Student: I'd like to understand what makes an antibody Fv better against this target, a DUF473 domain-containing protein from Archaeoglobi. Here are the sequences, with residues numbered sequentially along each chain.
Target: MRCYVISGISRYTIEEVLKGNLRTLELRNVVNISSALNAGIGECVFITTAKNVDLSRGVTGIIAEVERKELTTHTMYYSRNDYFEECEMTAVRLKIRPRGVGRIIQVFRKDILSPVEAEVIQLDHFLAR
Starting design, VH then VL: VH: EVQLLESGGGLVQPGGSLRLSCAASGFTFSDYRMNWVRQAPGKGLEWVSSISAGGGSTYYADSLKGRFTISRDNSKNTLYLQMNSLRAEDTAVYYCARGRYNAFDIWGQGTLVTVSS VL: QSVLTQPPSASGTPGQRVTISCTGTSSNIGGYNYVSWYQQLPGTAPKLLIYGNEFRASGVPNRFSGSKSGTSASLAISGLRSEDFADYYCGTNDYKKRSTVFGGGTRLEIK

A model of the two together, with the target as the first chain:
Amino acid sequence: MRCYVISGISRYTIEEVLKGNLRTLELRNVVNISSALNAGIGECVFITTAKNVDLSRGVTGIIAEVERKELTTHTMYYSRNDYFEECEMTAVRLKIRPRGVGRIIQVFRKDILSPVEAEVIQLDHFLAR
Amino acid sequence: EVQLLESGGGLVQPGGSLRLSCAASGFTFSDYRMNWVRQAPGKGLEWVSSISAGGGSTYYADSLKGRFTISRDNSKNTLYLQMNSLRAEDTAVYYCARGRYNAFDIWGQGTLVTVSS
Amino acid sequence: QSVLTQPPSASGTPGQRVTISCTGTSSNIGGYNYVSWYQQLPGTAPKLLIYGNEFRASGVPNRFSGSKSGTSASLAISGLRSEDFADYYCGTNDYKKRSTVFGGGTRLEIK
Repeated sequence: MRCYVISGISRYTIEEVLKGNLRTLELRNVVNISSALNAGIGECVFITTAKNVDLSRGVTGIIAEVERKELTTHTMYYSRNDYFEECEMTAVRLKIRPRGVGRIIQVFRKDILSPVEAEVIQLDHFLAR
Repeated sequence: EVQLLESGGGLVQPGGSLRLSCAASGFTFSDYRMNWVRQAPGKGLEWVSSISAGGGSTYYADSLKGRFTISRDNSKNTLYLQMNSLRAEDTAVYYCARGRYNAFDIWGQGTLVTVSS
Repeated sequence: QSVLTQPPSASGTPGQRVTISCTGTSSNIGGYNYVSWYQQLPGTAPKLLIYGNEFRASGVPNRFSGSKSGTSASLAISGLRSEDFADYYCGTNDYKKRSTVFGGGTRLEIK
């Protein structure tokens, strides 16, 4: 099955998703935002601890269905050269329905700004409703 | 109410071009993959093309040989199909379909494209 | 010539149960792809009946059911009614073709 990849997710987050304690991801990395914006509702995402640059055959993760997407903004503050600056950053809140554990058999990369996709096989099957 | 309304079909000569449009309403258009599916008179369904919710990924049936281009404008809630180098075998009703659940859950009424001399 | 094979026709009488098969390959139904089923009433657009192999779309009566086993999927219609006269299509993704594929359709006649 073909899924958009959500990469670099912490092991703690993966464990909370598997336990059923966490069903919404807040995505702030540009690659993950691109994947989330291109994954339609009812489509597959593949959620993994592997970093984007390390995605390859054999990487394991969670197979999940997109339930809802919400575009949000948040304010970041930083100082630079005696100036105090404020900027708004985009994030995506992605609500998921976990479906199983899977493994990547092929990665599809078009360019640095395109969503990353993978063909995955399901290793373990569960339906959360 | 969720609706999809196709337009832009008509009679065209072989080698000609047409642009189909699909106006979406009643749902958040940018949240969904969109598809074109066609049906030749008296024949079955044939998937033509799909475009990801954000527009970053496009897919085409091999039979099109690069003659068709799918696009979307999420600010206008509109899906497009640019059809070039049209052939008689492209004669069909063209449906706009919303992707959900790895299936097509909402369909438009279709627009007829006739390629004939 | 369709990638998925369906019988071209099926028939039954009111109240009976009919089953429509959809046979594919390891690259589509035999993979981890979900199968969907569509009803097309004469002169109308297709309508989603079943998604995810077995789940009914909103508003679809429970007399429609789907299943998948190996490289085959099946649509079962119990308690046949005259309004079930339609063409029925299966659909799924195909890994090798990087596309969606449909069956050739099955015309269901109600006698």
How does the starting design sit?

Tutor: VH does much of the work. In CDR-H2, S52 and A53 rest against target N38, and the backbones of A53 to G56 hydrogen-bond around L37 and N38. In CDR-H1, D31 and Y32 cover target I41, while R33 forms a salt bridge with target E43. Y59, just after CDR-H2, hydrogen-bonds to target R2 and E117. On the VL side, Y32 lies on target I121 and Q122, Y95 on E119 and R98 on F108. Structures and outcomes alike are computed, not measured: each edit's effect comes from comparing how a structure prediction model rates the interface with and without it. Whether any of these designs really binds is unknown.

Student: Take VL N93->Y, in CDR-L3. Would it leave the binder binding the target any differently from the starting design?

Tutor: Yes, more strongly, by prediction, so it becomes the working design. N93 has no steady target contact, whereas Y93 hydrogen-bonds to target E119. A likely reason is that tyrosine brings both an aromatic ring and a hydroxyl to a spot where asparagine does little.

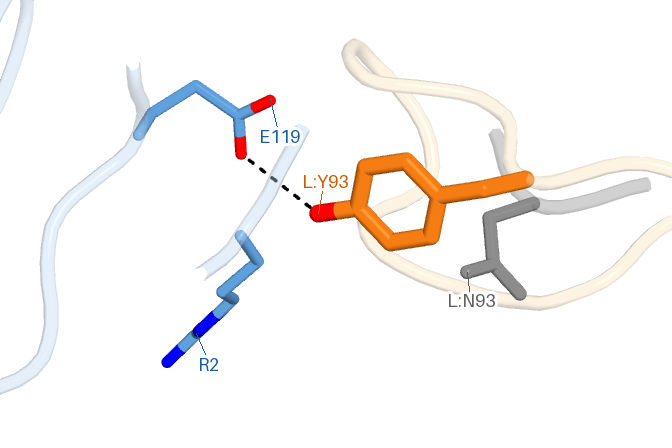
VL N93->Y, with the old side chain gray, the new one orange, and target residues R2 and E119 blue. These views use one predicted model apiece and draw its polar contacts as dashes; the text counts only contacts that most of the models share.

Student: Next, VH S52->E in CDR-H2. Does that variant bind the target more tightly than the working design does?

Tutor: No, far less tightly, as modelled, so the working design stays as it is. S52 hydrogen-bonds to target N38 and touches Y4 as well. The model can't settle on a position for E52. Glutamate is larger and charged, and probably fits poorly where a small serine sits.

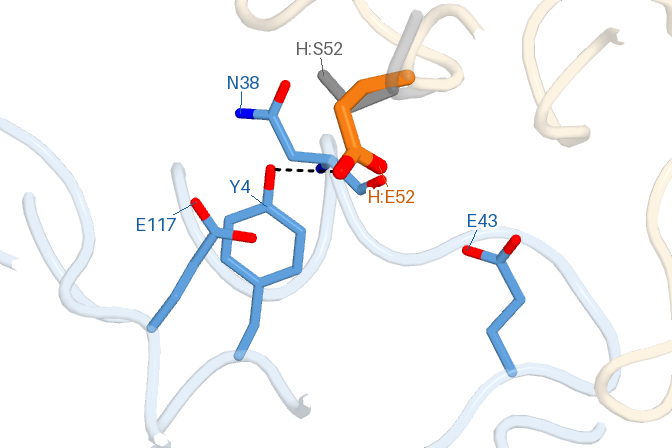
VH S52->E, shown with target residues Y4, N38, E43 and E117.

Student: Staying in CDR-H2, does VH G56->A weaken binding?

Tutor: No, it is predicted to strengthen it, and A56 is carried forward. The backbone hydrogen bonds from position 56 to target N38 and K110 are kept, and the new methyl group rests against target P115. That small nonpolar contact plausibly helps.

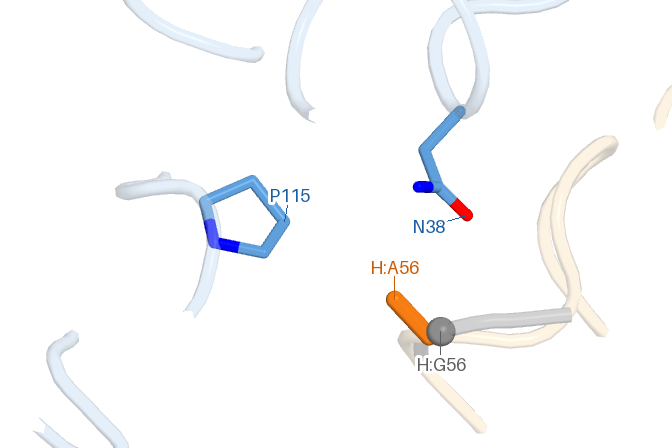
VH G56->A, shown with target residues N38 and P115.

Student: Now VL Y32->D in CDR-L1. Would it leave the binder binding any differently from the working design?

Tutor: No, essentially no differently, by prediction, and it isn't adopted. Y32 lies against target Q122; D32 only grazes M1, Q122 and H125. The tyrosine's contact looks replaceable, perhaps because this spot contributes little either way.

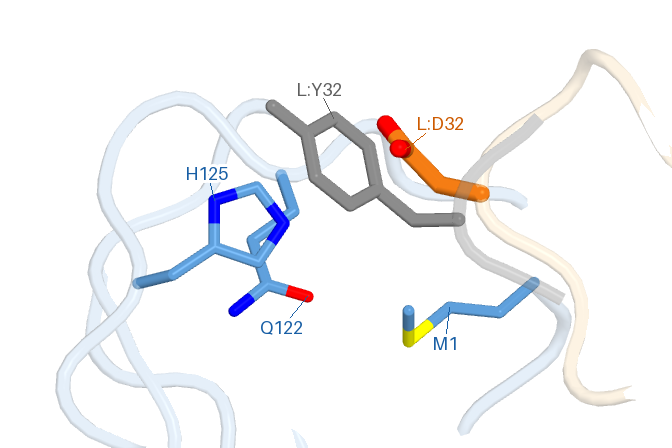
VL Y32->D, shown with target residues M1, Q122 and H125.

Student: One position along is VL N33. Does the N33->V variant bind the target more tightly than the working design does?

Tutor: No, less tightly, in the model's estimate, so N33 stays. N33 itself makes only a light touch on target M1, and V33 makes no steady contact. Y93 also loses its contact with target R2. Swapping a polar side chain for a nonpolar one may be unwelcome here, though the contacts show no direct cause.

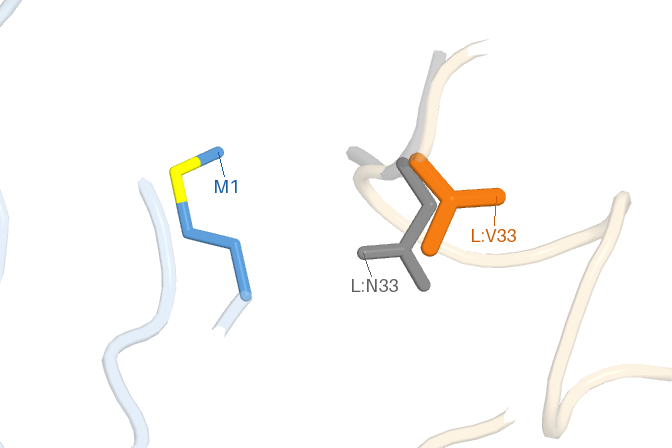
VL N33->V, shown with target residue M1.

Student: What about VH Y101->F, in CDR-H3? Does it weaken binding?

Tutor: No, predicted binding looks unaffected, and the working design keeps Y101. The backbone hydrogen bond to target G42 survives, and F101 also lies against G42 and E65. The two side chains differ only by a hydroxyl, which evidently matters little to the prediction.

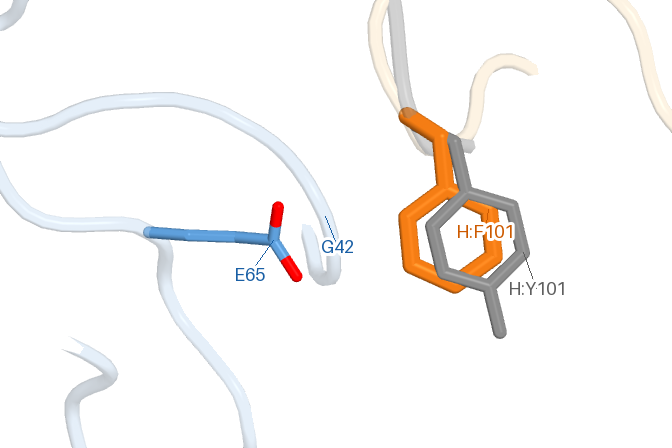
VH Y101->F, shown with target residues G42 and E65.

Student: Back to VH S52, this time S52->N. Would that leave the binder binding any differently from the working design?

Tutor: Yes, more weakly, as predicted, so S52 remains. N52 still hydrogen-bonds to target Y4 and touches N38, but the hydrogen bond to N38 is gone. Nearby, S57 loses its hydrogen bonds to target Y4 and E117, and Y59 its contact with R2. Asparagine is neutral, so charge can't be the whole story at this position; glutamate and asparagine are both bulkier than serine, which may be the common problem.

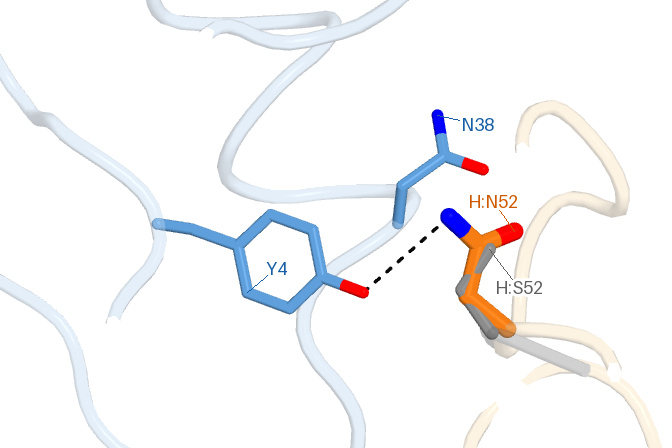
VH S52->N, shown with target residues Y4 and N38.

Student: And VL N33->L? Does that variant bind more tightly than the working design?

Tutor: No, far less tightly, by prediction, and N33 stays again. Oddly, L33 gains a firmer contact with target M1 than N33 has, so the contacts don't explain the size of the drop. It does fit the idea that a nonpolar side chain is unwelcome here.

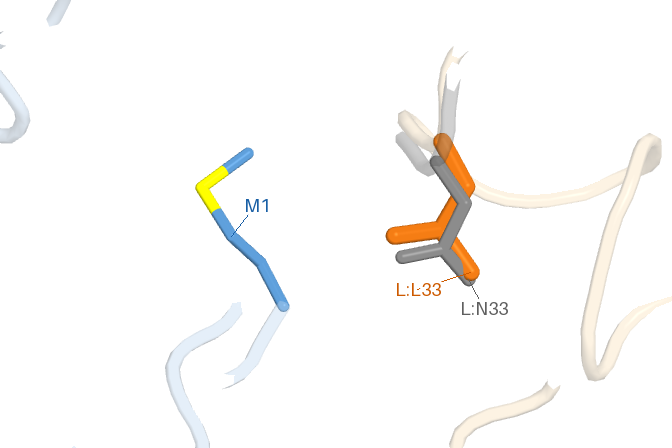
VL N33->L, shown with target residue M1.

Student: Here is a variant with three edits: VH Y32->N in CDR-H1, VL F55->W in CDR-L2 and VL Y93->H in CDR-L3. Do they weaken binding together?

Tutor: Yes, they are predicted to, and none is kept. Y32 rests on target I41, while N32 only skims it and G40. F55 lies against target A128 and R129, but W55 has no steady contact. Y93 hydrogen-bonds to target E119 and touches R2; H93 barely reaches either. Lost contacts probably contribute, but the variant can't say which edit costs most.

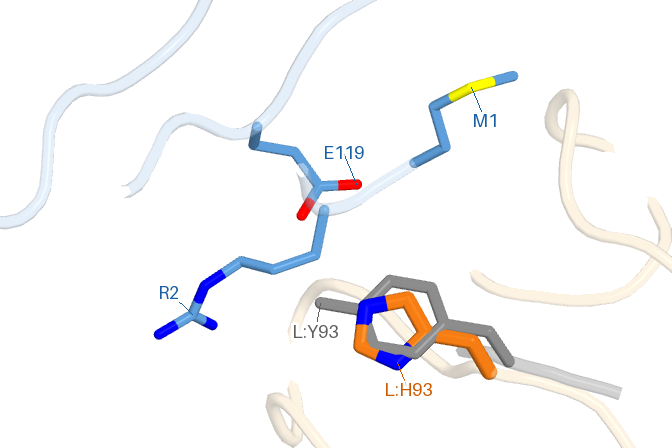
VL Y93->H, shown with target residues M1, R2 and E119.

Student: Consider VH R100->L in CDR-H3. Would it leave the binder binding any differently from the working design?

Tutor: Yes, more weakly, according to the model, so R100 stays for now. R100 only lightly touches target I41 and G42, whereas L100 sits properly against I41. Elsewhere, D31 loses its contact with target K69, S52 its hydrogen bond to Y4, and S57 its hydrogen bond to E117. The nonpolar contact gained apparently doesn't make up for those losses.

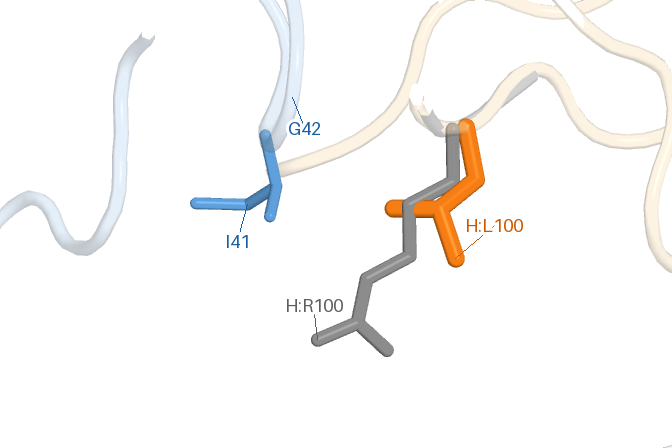
VH R100->L, shown with target residues I41 and G42.

Student: Another set of three: VH D31->G and Y32->R, both in CDR-H1, with VL F55->L. Does this variant bind more tightly than the working design?

Tutor: No, it is predicted to bind far less tightly, so all three are dropped. G31 keeps the backbone hydrogen bond to target I41 but loses the contact with K69. R32 still rests on I41, and L55 loses F55's contact with target A128 and R129. Removing D31's negative charge beside the positive K69 may well hurt, but the edits came together, so their shares are unknown.

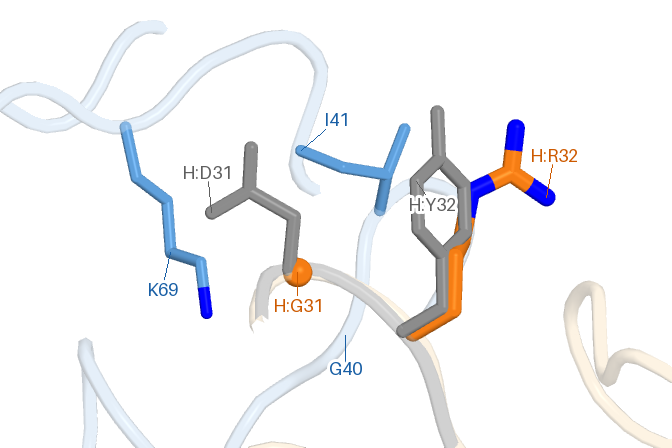
VH D31->G and Y32->R, shown with target residues G40, I41 and K69.

Student: Next, VH R100->G, VL Y32->D and VL F55->K together. Do they weaken binding?

Tutor: No, together they strengthen it, by prediction, and all three enter the working design. G100 makes only a faint contact with target E43. D32 now hydrogen-bonds to the backbone of target Q122. K55 places its positive charge near that of target R99, which isn't an obvious benefit. VH Y59 gains a hydrogen bond to target R2, and Y101 now rests on R2. Y32->D alone made no difference earlier, so the gain probably depends on R100->G, F55->K or the combination; the contacts don't settle which.

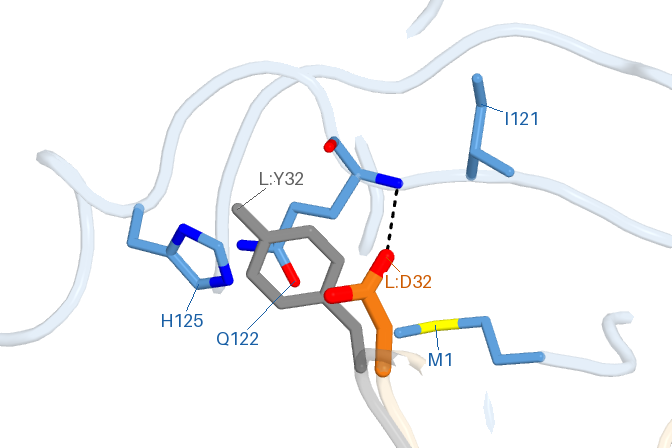
VL Y32->D, shown with target residues M1, I121, Q122 and H125.

Student: With D32 now in place, would VL D32->G leave the binder binding any differently from the working design?

Tutor: No, essentially no differently, as modelled, and D32 stays. G32 gives up the hydrogen bond and contact with target Q122, keeping just a slight touch on M1. That suggests the aspartate's contact adds little to the prediction.

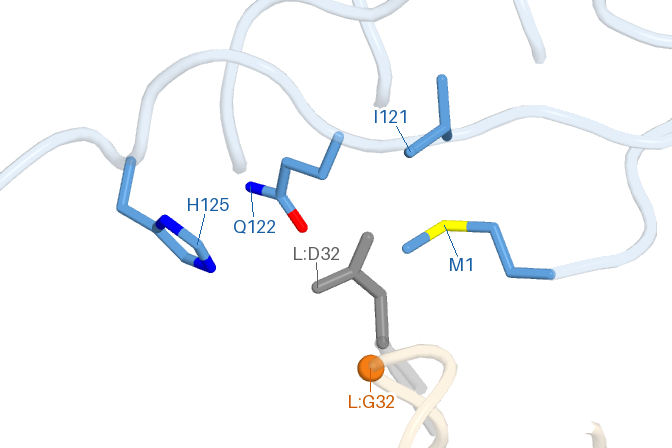
VL D32->G, shown with target residues M1, I121, Q122 and H125.

Student: And going back to tyrosine, VL D32->Y? Does that variant bind more tightly than the working design?

Tutor: No, just as tightly, by prediction, so D32 is retained. Y32 keeps the hydrogen bond to the backbone of target Q122 and also covers I121. Even this larger aromatic contact changes nothing, so the position looks tolerant.

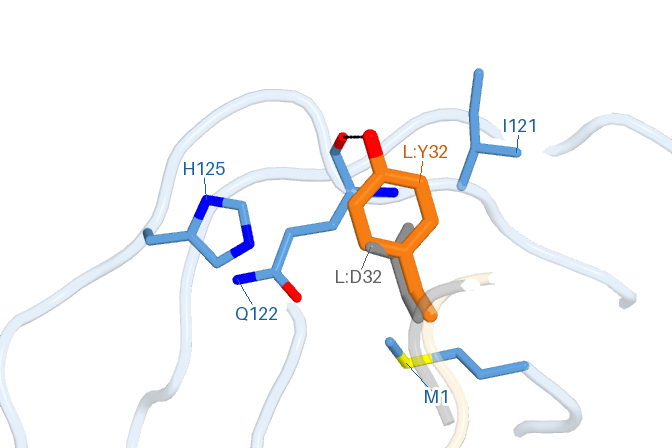
VL D32->Y, shown with target residues M1, I121, Q122 and H125.

Student: Does VH Y101->H, in CDR-H3, weaken binding?

Tutor: No, predicted binding looks unaffected, and Y101 stays. Both side chains rest on target R2. An aromatic ring is common to tyrosine, phenylalanine and histidine, which may be why all three do equally well.

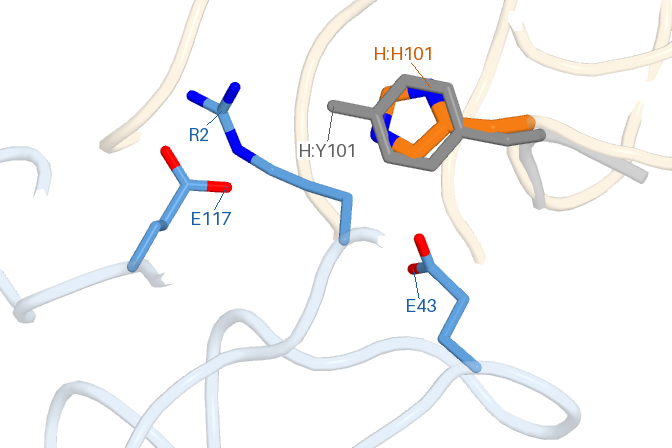
VH Y101->H, shown with target residues R2, E43 and E117.

Student: Now VH A56->V in CDR-H2. Would it leave the binder binding any differently from the working design?

Tutor: No, essentially no differently, by prediction, so A56 stays. V56 keeps the backbone hydrogen bond to target N38 and the contact with P115, and adds contact with N38. The extra bulk is tolerated but seems to bring nothing more.

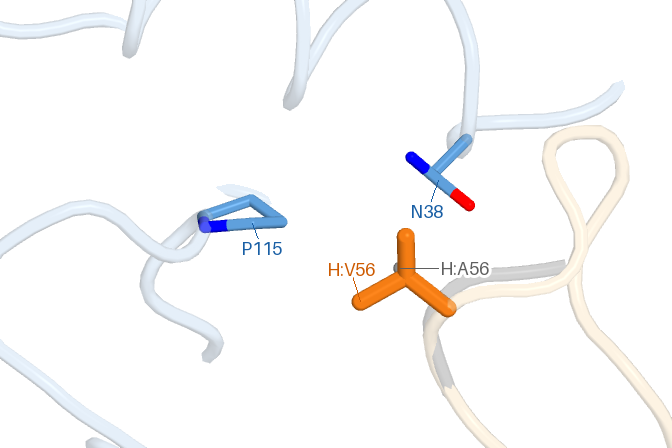
VH A56->V, shown with target residues N38 and P115.

Student: That was the last variant. Which design comes out best?

Tutor: The working design as it now stands, with VH A56 and G100 and VL D32, K55 and Y93. It is predicted to bind far more strongly than the starting design.
Final design, VH then VL: VH: EVQLLESGGGLVQPGGSLRLSCAASGFTFSDYRMNWVRQAPGKGLEWVSSISAGGASTYYADSLKGRFTISRDNSKNTLYLQMNSLRAEDTAVYYCARGGYNAFDIWGQGTLVTVSS VL: QSVLTQPPSASGTPGQRVTISCTGTSSNIGGDNYVSWYQQLPGTAPKLLIYGNEKRASGVPNRFSGSKSGTSASLAISGLRSEDFADYYCGTYDYKKRSTVFGGGTRLEIK

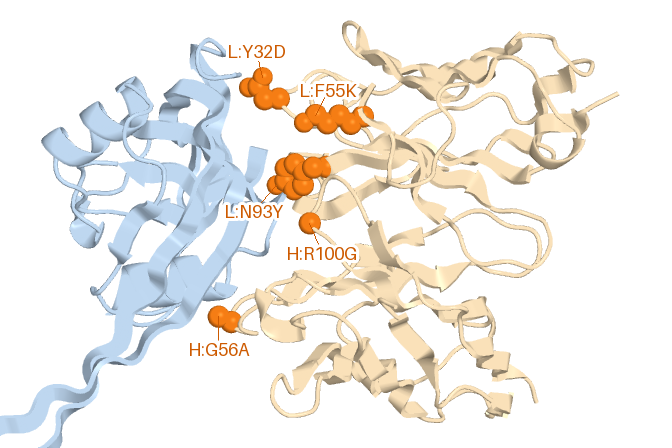
The whole final complex, target pale blue and binder pale orange, with side chains that differ from the start as orange spheres.

Student: So what does this target want from a binder?

Tutor: The predictions favor a CDR-H2 that stays small and close to target N38: serine at VH 52, since both larger replacements did worse, and alanine at 56, where valine adds nothing. In CDR-H1, D31 beside target K69 and Y32 on I41 look worth keeping, though they were only changed alongside other edits. R33, which pairs with target E43, was never tested. An aromatic side chain suits VH 101, while leucine at VH 100 is best avoided; glycine there appears only in a winning combination.

On VL, tyrosine at 93 is favored for reaching target E119 and R2. Position 33 should stay asparagine rather than turn nonpolar, and position 32 accepts tyrosine, aspartate or glycine. Lysine at 55 comes with the best design, but its own share is unproven. The broader lesson is that an added contact isn't always a predicted gain: leucine at VL 33 and at VH 100 both touch the target more, and both are predicted to bind worse.